# A nanobody against a CinA family protein

Target, a CinA family protein from Opitutae (possibly one domain of it): MNIARAEQLKKLLAKKPRLKLAAAESLTGGNVQALITSVSGASDYFVGGVTAYTLDEKVRQLGVTRRHAKAVNCVSQQVAVEMAMGACQMFGADLAVATTGYAEPSAKHRIKHPMAWWALVHMQRGGKVAAVSGTVELLGASRLEAQQKIAESVVGMLVAYLESLGAAK

Starting nanobody (VHH), numbered sequentially rather than by an antibody scheme: QVQLVESGGGLVQPGGRLRLSCAASGFPFGYAKMQWYRQSPGTERELVAAIGPVLDFTDYGDSVKGRFTISRDNAKTTVYLEMNSLKPEDTATYYCSAFWRGRDYWGRGTQVTVSS

Folding the sequences together gives this model.
């Protein structure tokens, strides 16, 4: 994995207000967390993460809505957003990222290429919550390559979000 | 010290309307998923409606979809269930629920009876 994005993340999170970051992963299997923590001093801003790989654990640990998640095989904007929100609550974080999707093609679910929904949730002051989400699709990647490249992309989206906060000031 | 207090239950005729309220305290309400469940004697508790803390995603049980509406007012820390076109099979104890920090919290419930 390329750690350049993790180094950018460290620099941005060292700035005030010094947001605390958490992660909730499914398909990426811990690769987002591994990338975030690959740089020295990550404990200054990264408070923890979880891999919730089954429907039951997404519901129980992160508060994902079972009925919806079952209907979409845990892969949707709503599931990703709920996972990120659950991670904020679980770890007492201000900011969290989440991933859910397919690390390899699935004929059963009509998935031709590895893909994920990702979400970023920012617990702002005054009870306000910001959410950003999207999808990533990879052509021709192996399972491990997909997990790693999706993790890199998600950390990149986190960097872009934080840069957008600085630009607004 | 989480508290969930339901109100608005009662006796109503078939085809009627009721509005349930759940006043919440003791946790950061704006960050919690809020739910309504119901239970009739001899049955398991079933999901009626859920509303998420972010983007207000909603979900409904099949038997109530199109007739019931869940909503929340974060300023009043209250979740609502608007119940329209009520049927005898809607007769149950209705429970407010909050999911917060990996745990489900429950109110005591309010009785709804739909009868001629």

The site on the target combined helical residues (V59 to L62, R67, Q78, V81, E82, M85, Q89, M90), loop residues (G63, T65, Q77) and a stretch of strand from M123 to A131. Initially, the binder's CDR1 reached M123, G127 and V129, CDR2 lay over V81 and M85, and CDR3 met L62, G63 and Q89. Framework D62 formed a salt bridge with target R67.

All structures and binding changes here came from a computational model, and none was measured. Each trial was built on and compared with the working design, the best one up to that point.

## The loops around target M85 and Q89

Trial 1 combined V to F at position 54 in CDR2 with R to Q at position 101 in CDR3, and the pair was predicted to bind worse. Binder V54 had packed against target V81, M85 and V129, while R101 had only grazed Q89 and M90. The variant could not be placed reliably on the target. A phenyl ring may have crowded the hydrophobic patch, but the mutations were not separated, and both were dropped.

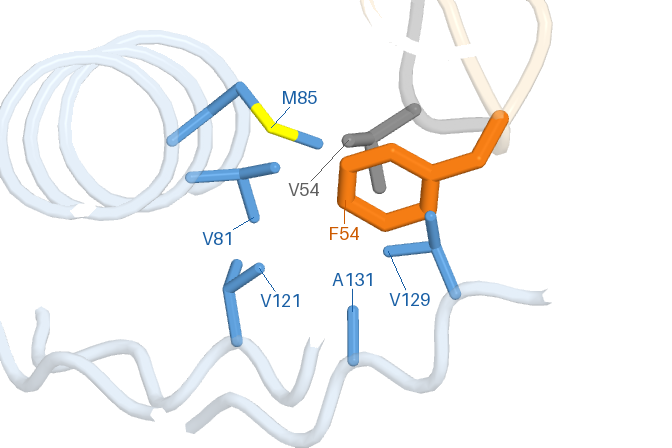
V54F beside target V81, M85 and V129, with the old side chain gray, the new one orange and target residues blue. These views use one predicted model apiece and draw its polar contacts as dashes; the discussion ignores those that don't recur across predictions.

Trial 2, Y to L at position 31 in CDR1, gave a poorer predicted binder. The tyrosine had rested on target M85, M123, G127 and V129, with its backbone hydrogen-bonded to Q89. No trustworthy pose emerged with leucine, so any explanation is tentative: its short, branched side chain may have fitted that surface badly. Tyrosine stayed.

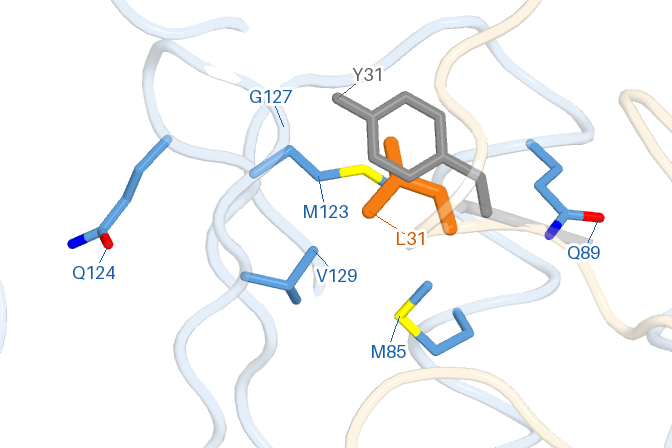
Y31L with target M85, Q89, M123 and V129.

In trial 3, W to H at position 100 in CDR3 left predicted binding about the same. Tryptophan had packed against target Q89, and histidine hydrogen-bonded to it instead. A glutamine can accept either kind of partner, which may explain the even trade. The working design kept tryptophan.

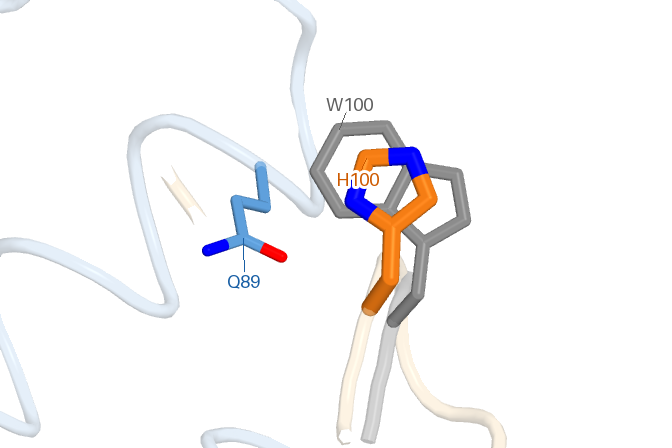
W100H next to target Q89.

Trial 4 changed V to A at position 54 in CDR2 and came out far ahead in the prediction. Of valine's target partners, V81, M85 and V129, alanine kept only V129. Nearby, binder D59 lost a salt bridge to target R67 and gained a hydrogen bond to Q78, while approaching the like-charged E82. The smaller side chain may have let CDR2 settle more comfortably against the helix. This became the working design.

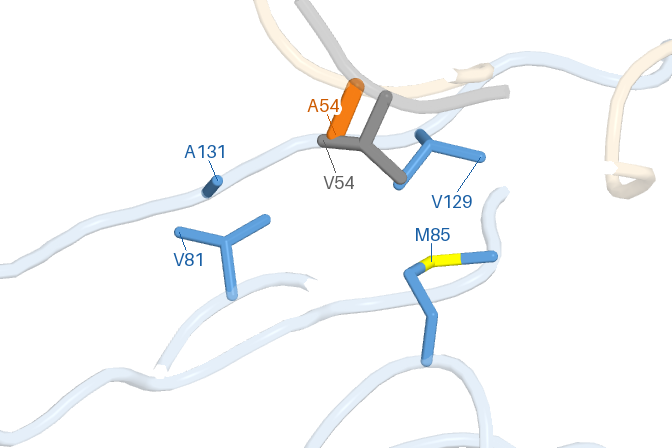
V54A among target V81, M85, V129 and A131.

Trial 5 paired F to L at position 57 in CDR2 with W to L at position 100 in CDR3, and was predicted to bind worse. Binder L57 still met target Q77, Q78 and V81, but L100 scarcely reached Q89. Binder A54 also lost target V129, and D59 lost T65 and its hydrogen bond to Q78. Replacing broad rings with leucines may have loosened the fit, though neither mutation could be blamed alone. Both rings were retained.

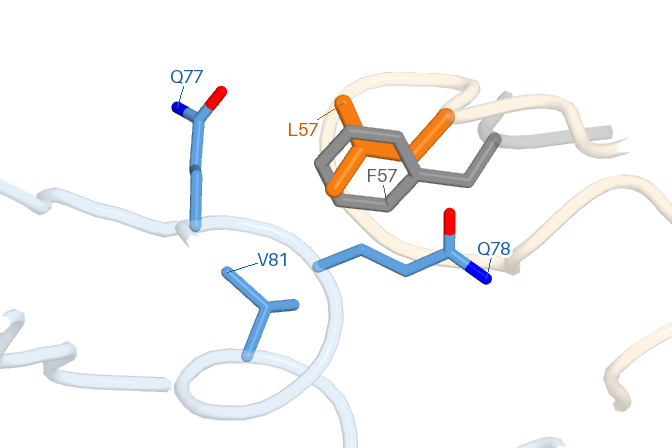
F57L against target Q77, Q78 and V81.

With A to N at position 32 in CDR1, trial 6 made no real difference to predicted binding. Alanine had only brushed target Q89, whereas asparagine hydrogen-bonded to it. Binder F99 picked up target R60, but the Y31 backbone lost its own bond to Q89. One hydrogen bond seemed simply to replace another, and the mutation was left out.

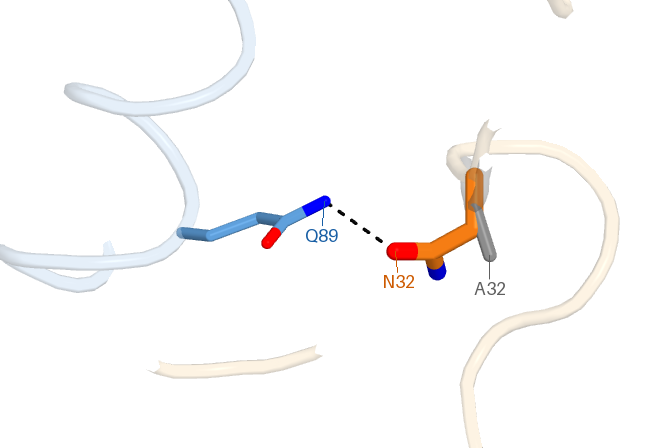
A32N beside target Q89.

Trial 7, Y to R at position 31 in CDR1, fell far behind in the prediction. In the working design, tyrosine packed on target M123, G127 and V129 and hydrogen-bonded to the Q124 backbone. Arginine kept only the M123 packing and the bond from its own backbone to Q89. Binder D59 also moved away from target Q78 and E82. A positive charge may have been unwelcome on this largely nonpolar patch, and tyrosine remained.

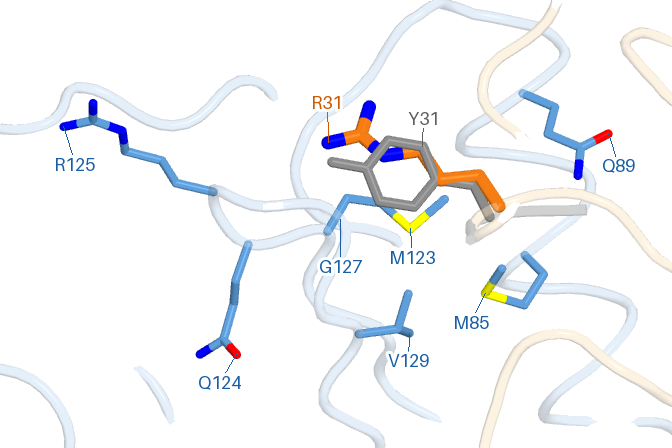
Y31R with target Q89, M123, Q124, G127 and V129.

## CDR3 at target L62, G63 and Q89

Trial 8 made two CDR3 mutations, F to Q at position 99 and R to N at position 101, yielding a far poorer predicted binder. Binder F99 had packed on target L62 and G63, while R101 now lay against Q89 and bonded to it through its backbone. The model found no dependable pose for the variant. Losing either the hydrophobic ring or arginine's long chain could have mattered, and neither mutation was kept.

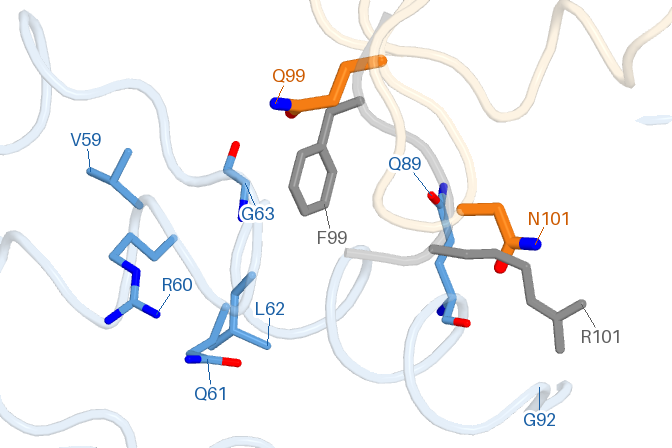
F99Q and R101N near target L62, G63 and Q89.

## CDR1 and CDR2 along target G127 and V129

Trial 9 changed G to L at position 30 in CDR1 and was predicted to bind far worse. Glycine had made only glancing contact with target G127 and V129, and leucine packed on both. However, binder Y31 lost target G127 and its bond to the Q124 backbone, and A54 lost V129. The bulky hydrophobe apparently made its contacts at its neighbours' expense, so glycine stayed.

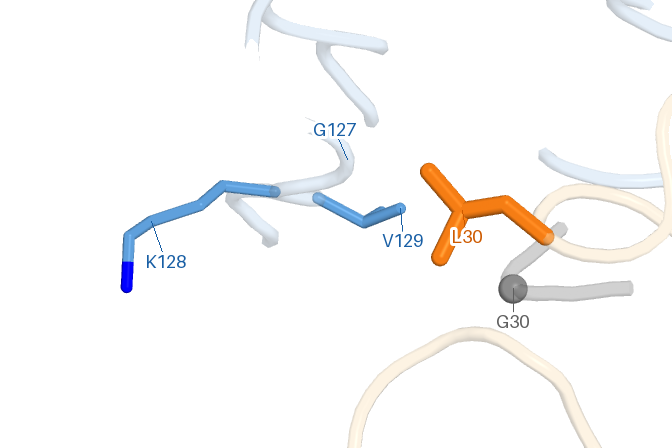
G30L beside target G127, K128 and V129.

A to F at position 54 in CDR2, in trial 10, also came out far behind in the prediction. Alanine had packed on target V129, whereas the phenylalanine variant had no reliable placement. With alanine ahead of valine and phenylalanine now tested alone, the likeliest reading was that there was little room here. Alanine was retained.

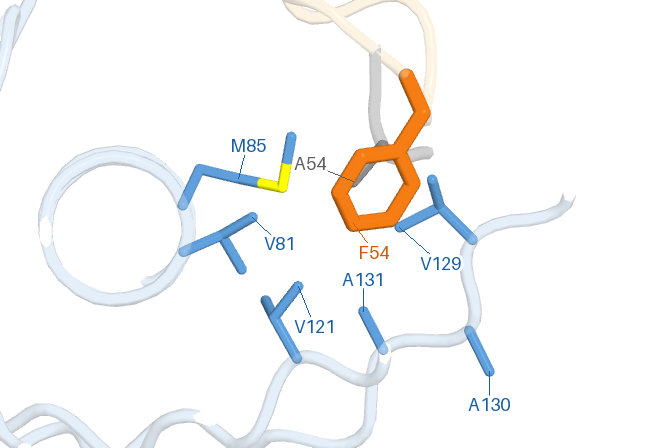
A54F among target V81, M85, V129 and A131.

In trial 11, G to N at position 30 in CDR1 was predicted to bind about as well as the working design. Where glycine had skimmed the target, asparagine packed on G127 and hydrogen-bonded to its backbone. Glycine was therefore not essential, and a compact polar group seemed to suit this exposed backbone better than leucine had. With no clear gain, it was not adopted.

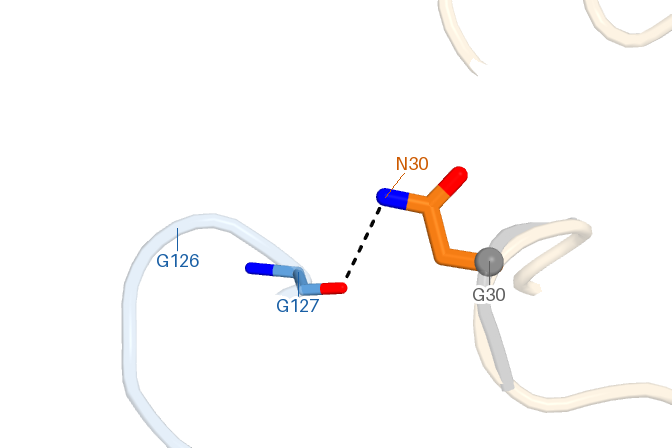
G30N next to target G126 and G127.

## CDR2 and CDR3 near target Q61, M85 and M90

Trial 12 combined D to E at position 56 in CDR2 with G to R at position 102 in CDR3, giving a better predicted binder. Neither acid at 56 made lasting contact with the target. Binder G102 had barely reached target R60 and Q61, but arginine hydrogen-bonded to Q61 and packed on Q61 and M90. Its long chain and polar tip offered a plausible explanation, although it was never tested alone. Both mutations entered the working design.

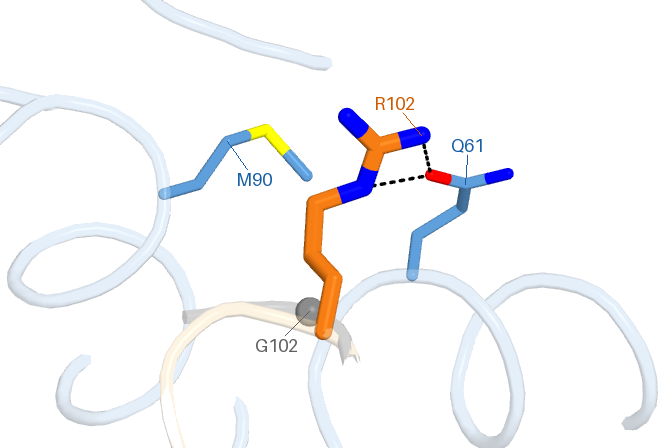
G102R with target Q61 and M90.

Trial 13, P to A at position 53 in CDR2, was predicted to bind better. Proline had packed on target M85, which alanine only brushed, while the binder's framework L47 gained packing on target R67. As at position 54, less bulk may have allowed better seating, or removing the proline ring may have relaxed the loop. The mutation was carried forward.

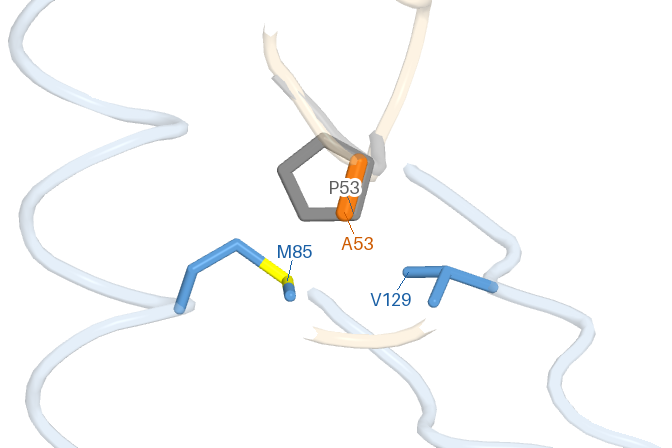
P53A near target M85 and V129.

## CDR1 and the edge of CDR3

Trial 14 changed D to N at position 104 in CDR3, and predicted binding was essentially unchanged. Neither residue held a contact with the target, so the negative charge appeared to matter little. Aspartate stayed.

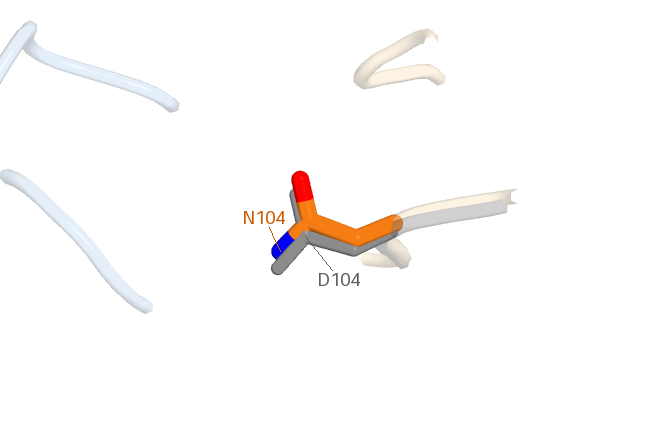
D104N, with no target residue close enough to be drawn.

M to L at position 34 in CDR1, in trial 15, came out level in the prediction. This position usually points into a nanobody's core, and neither side chain engaged the target consistently. The conservative hydrophobic swap was not kept.

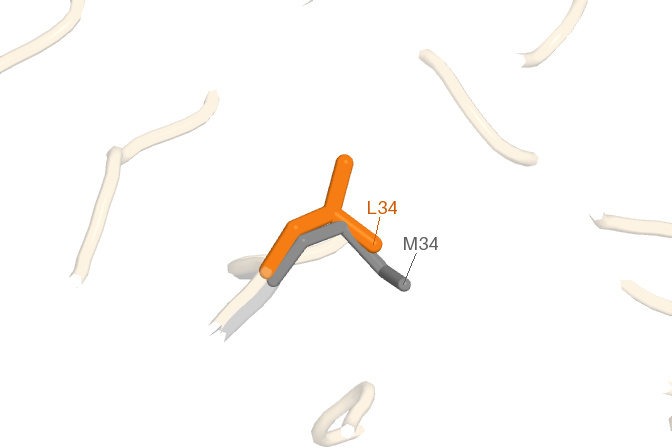
M34L, with no target residue near enough to show.

Trial 16 joined Y to M at position 31 in CDR1 with D to N at position 104 in CDR3, and was predicted to bind about equally well. Position 104 again stayed clear of the target. Binder M31 kept the backbone bond to target Q89 and the packing on M123, but lost Q124, G127 and V129. Arginine had kept the same contacts and fared far worse, so those losses alone could not explain its result. Methionine may have been tolerated because it is uncharged and, unlike leucine, unbranched. Neither mutation was adopted.

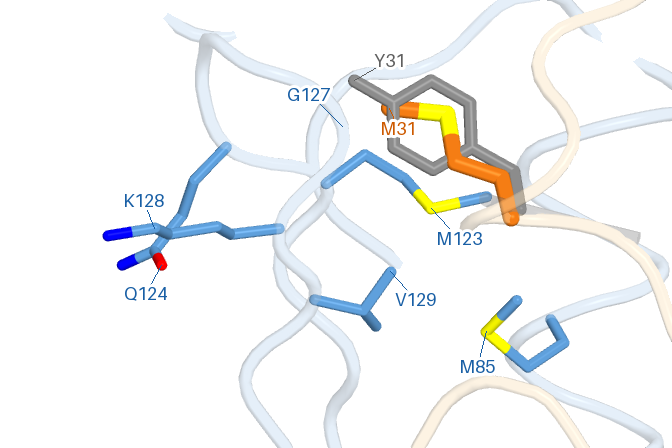
Y31M with target M85, M123, Q124, G127 and V129.

## The whole interface

The best design came from trial 13 and carried P53A, V54A, D56E and G102R. It was predicted to bind far better than the start, with a confidently modelled interface.

Final sequence: QVQLVESGGGLVQPGGRLRLSCAASGFPFGYAKMQWYRQSPGTERELVAAIGAALEFTDYGDSVKGRFTISRDNAKTTVYLEMNSLKPEDTATYYCSAFWRRRDYWGRGTQVTVSS

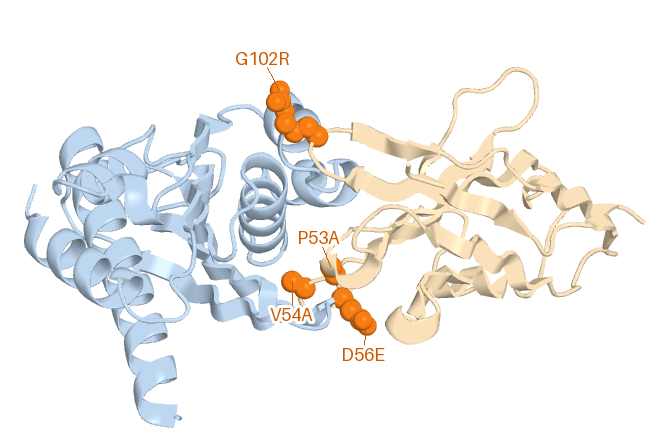
The final complex, with the target pale blue, the binder pale orange and side chains that differ from the start as orange spheres.

The predictions favor small side chains at binder positions 53 and 54, facing target M85 and V129. Alanine at 54 gave the largest single gain. At binder 31 they favor tyrosine against the M123 to V129 surface, with methionine tolerated, and at binder 30, glycine or a compact polar residue.

They also support keeping binder F57 on target Q77, Q78 and V81, F99 on L62 and G63, and R101 on Q89, and adding R102 to reach Q61 and M90, though all of these were changed only in pairs. Either tryptophan or histidine at binder 100 suited target Q89. The modelled interface further relied on binder K33 bonding to target G63 and T65, D59 bonding to Q78, and framework L47, Y60 and D62 meeting R67, none of which was varied.

The predictions argue against phenylalanine at binder 54, leucine at 30, and leucine or arginine at 31. Overall, they favor a binder whose loops fit together on this surface, since an added contact often brought no gain and trimming CDR2 helped even as local contacts were lost.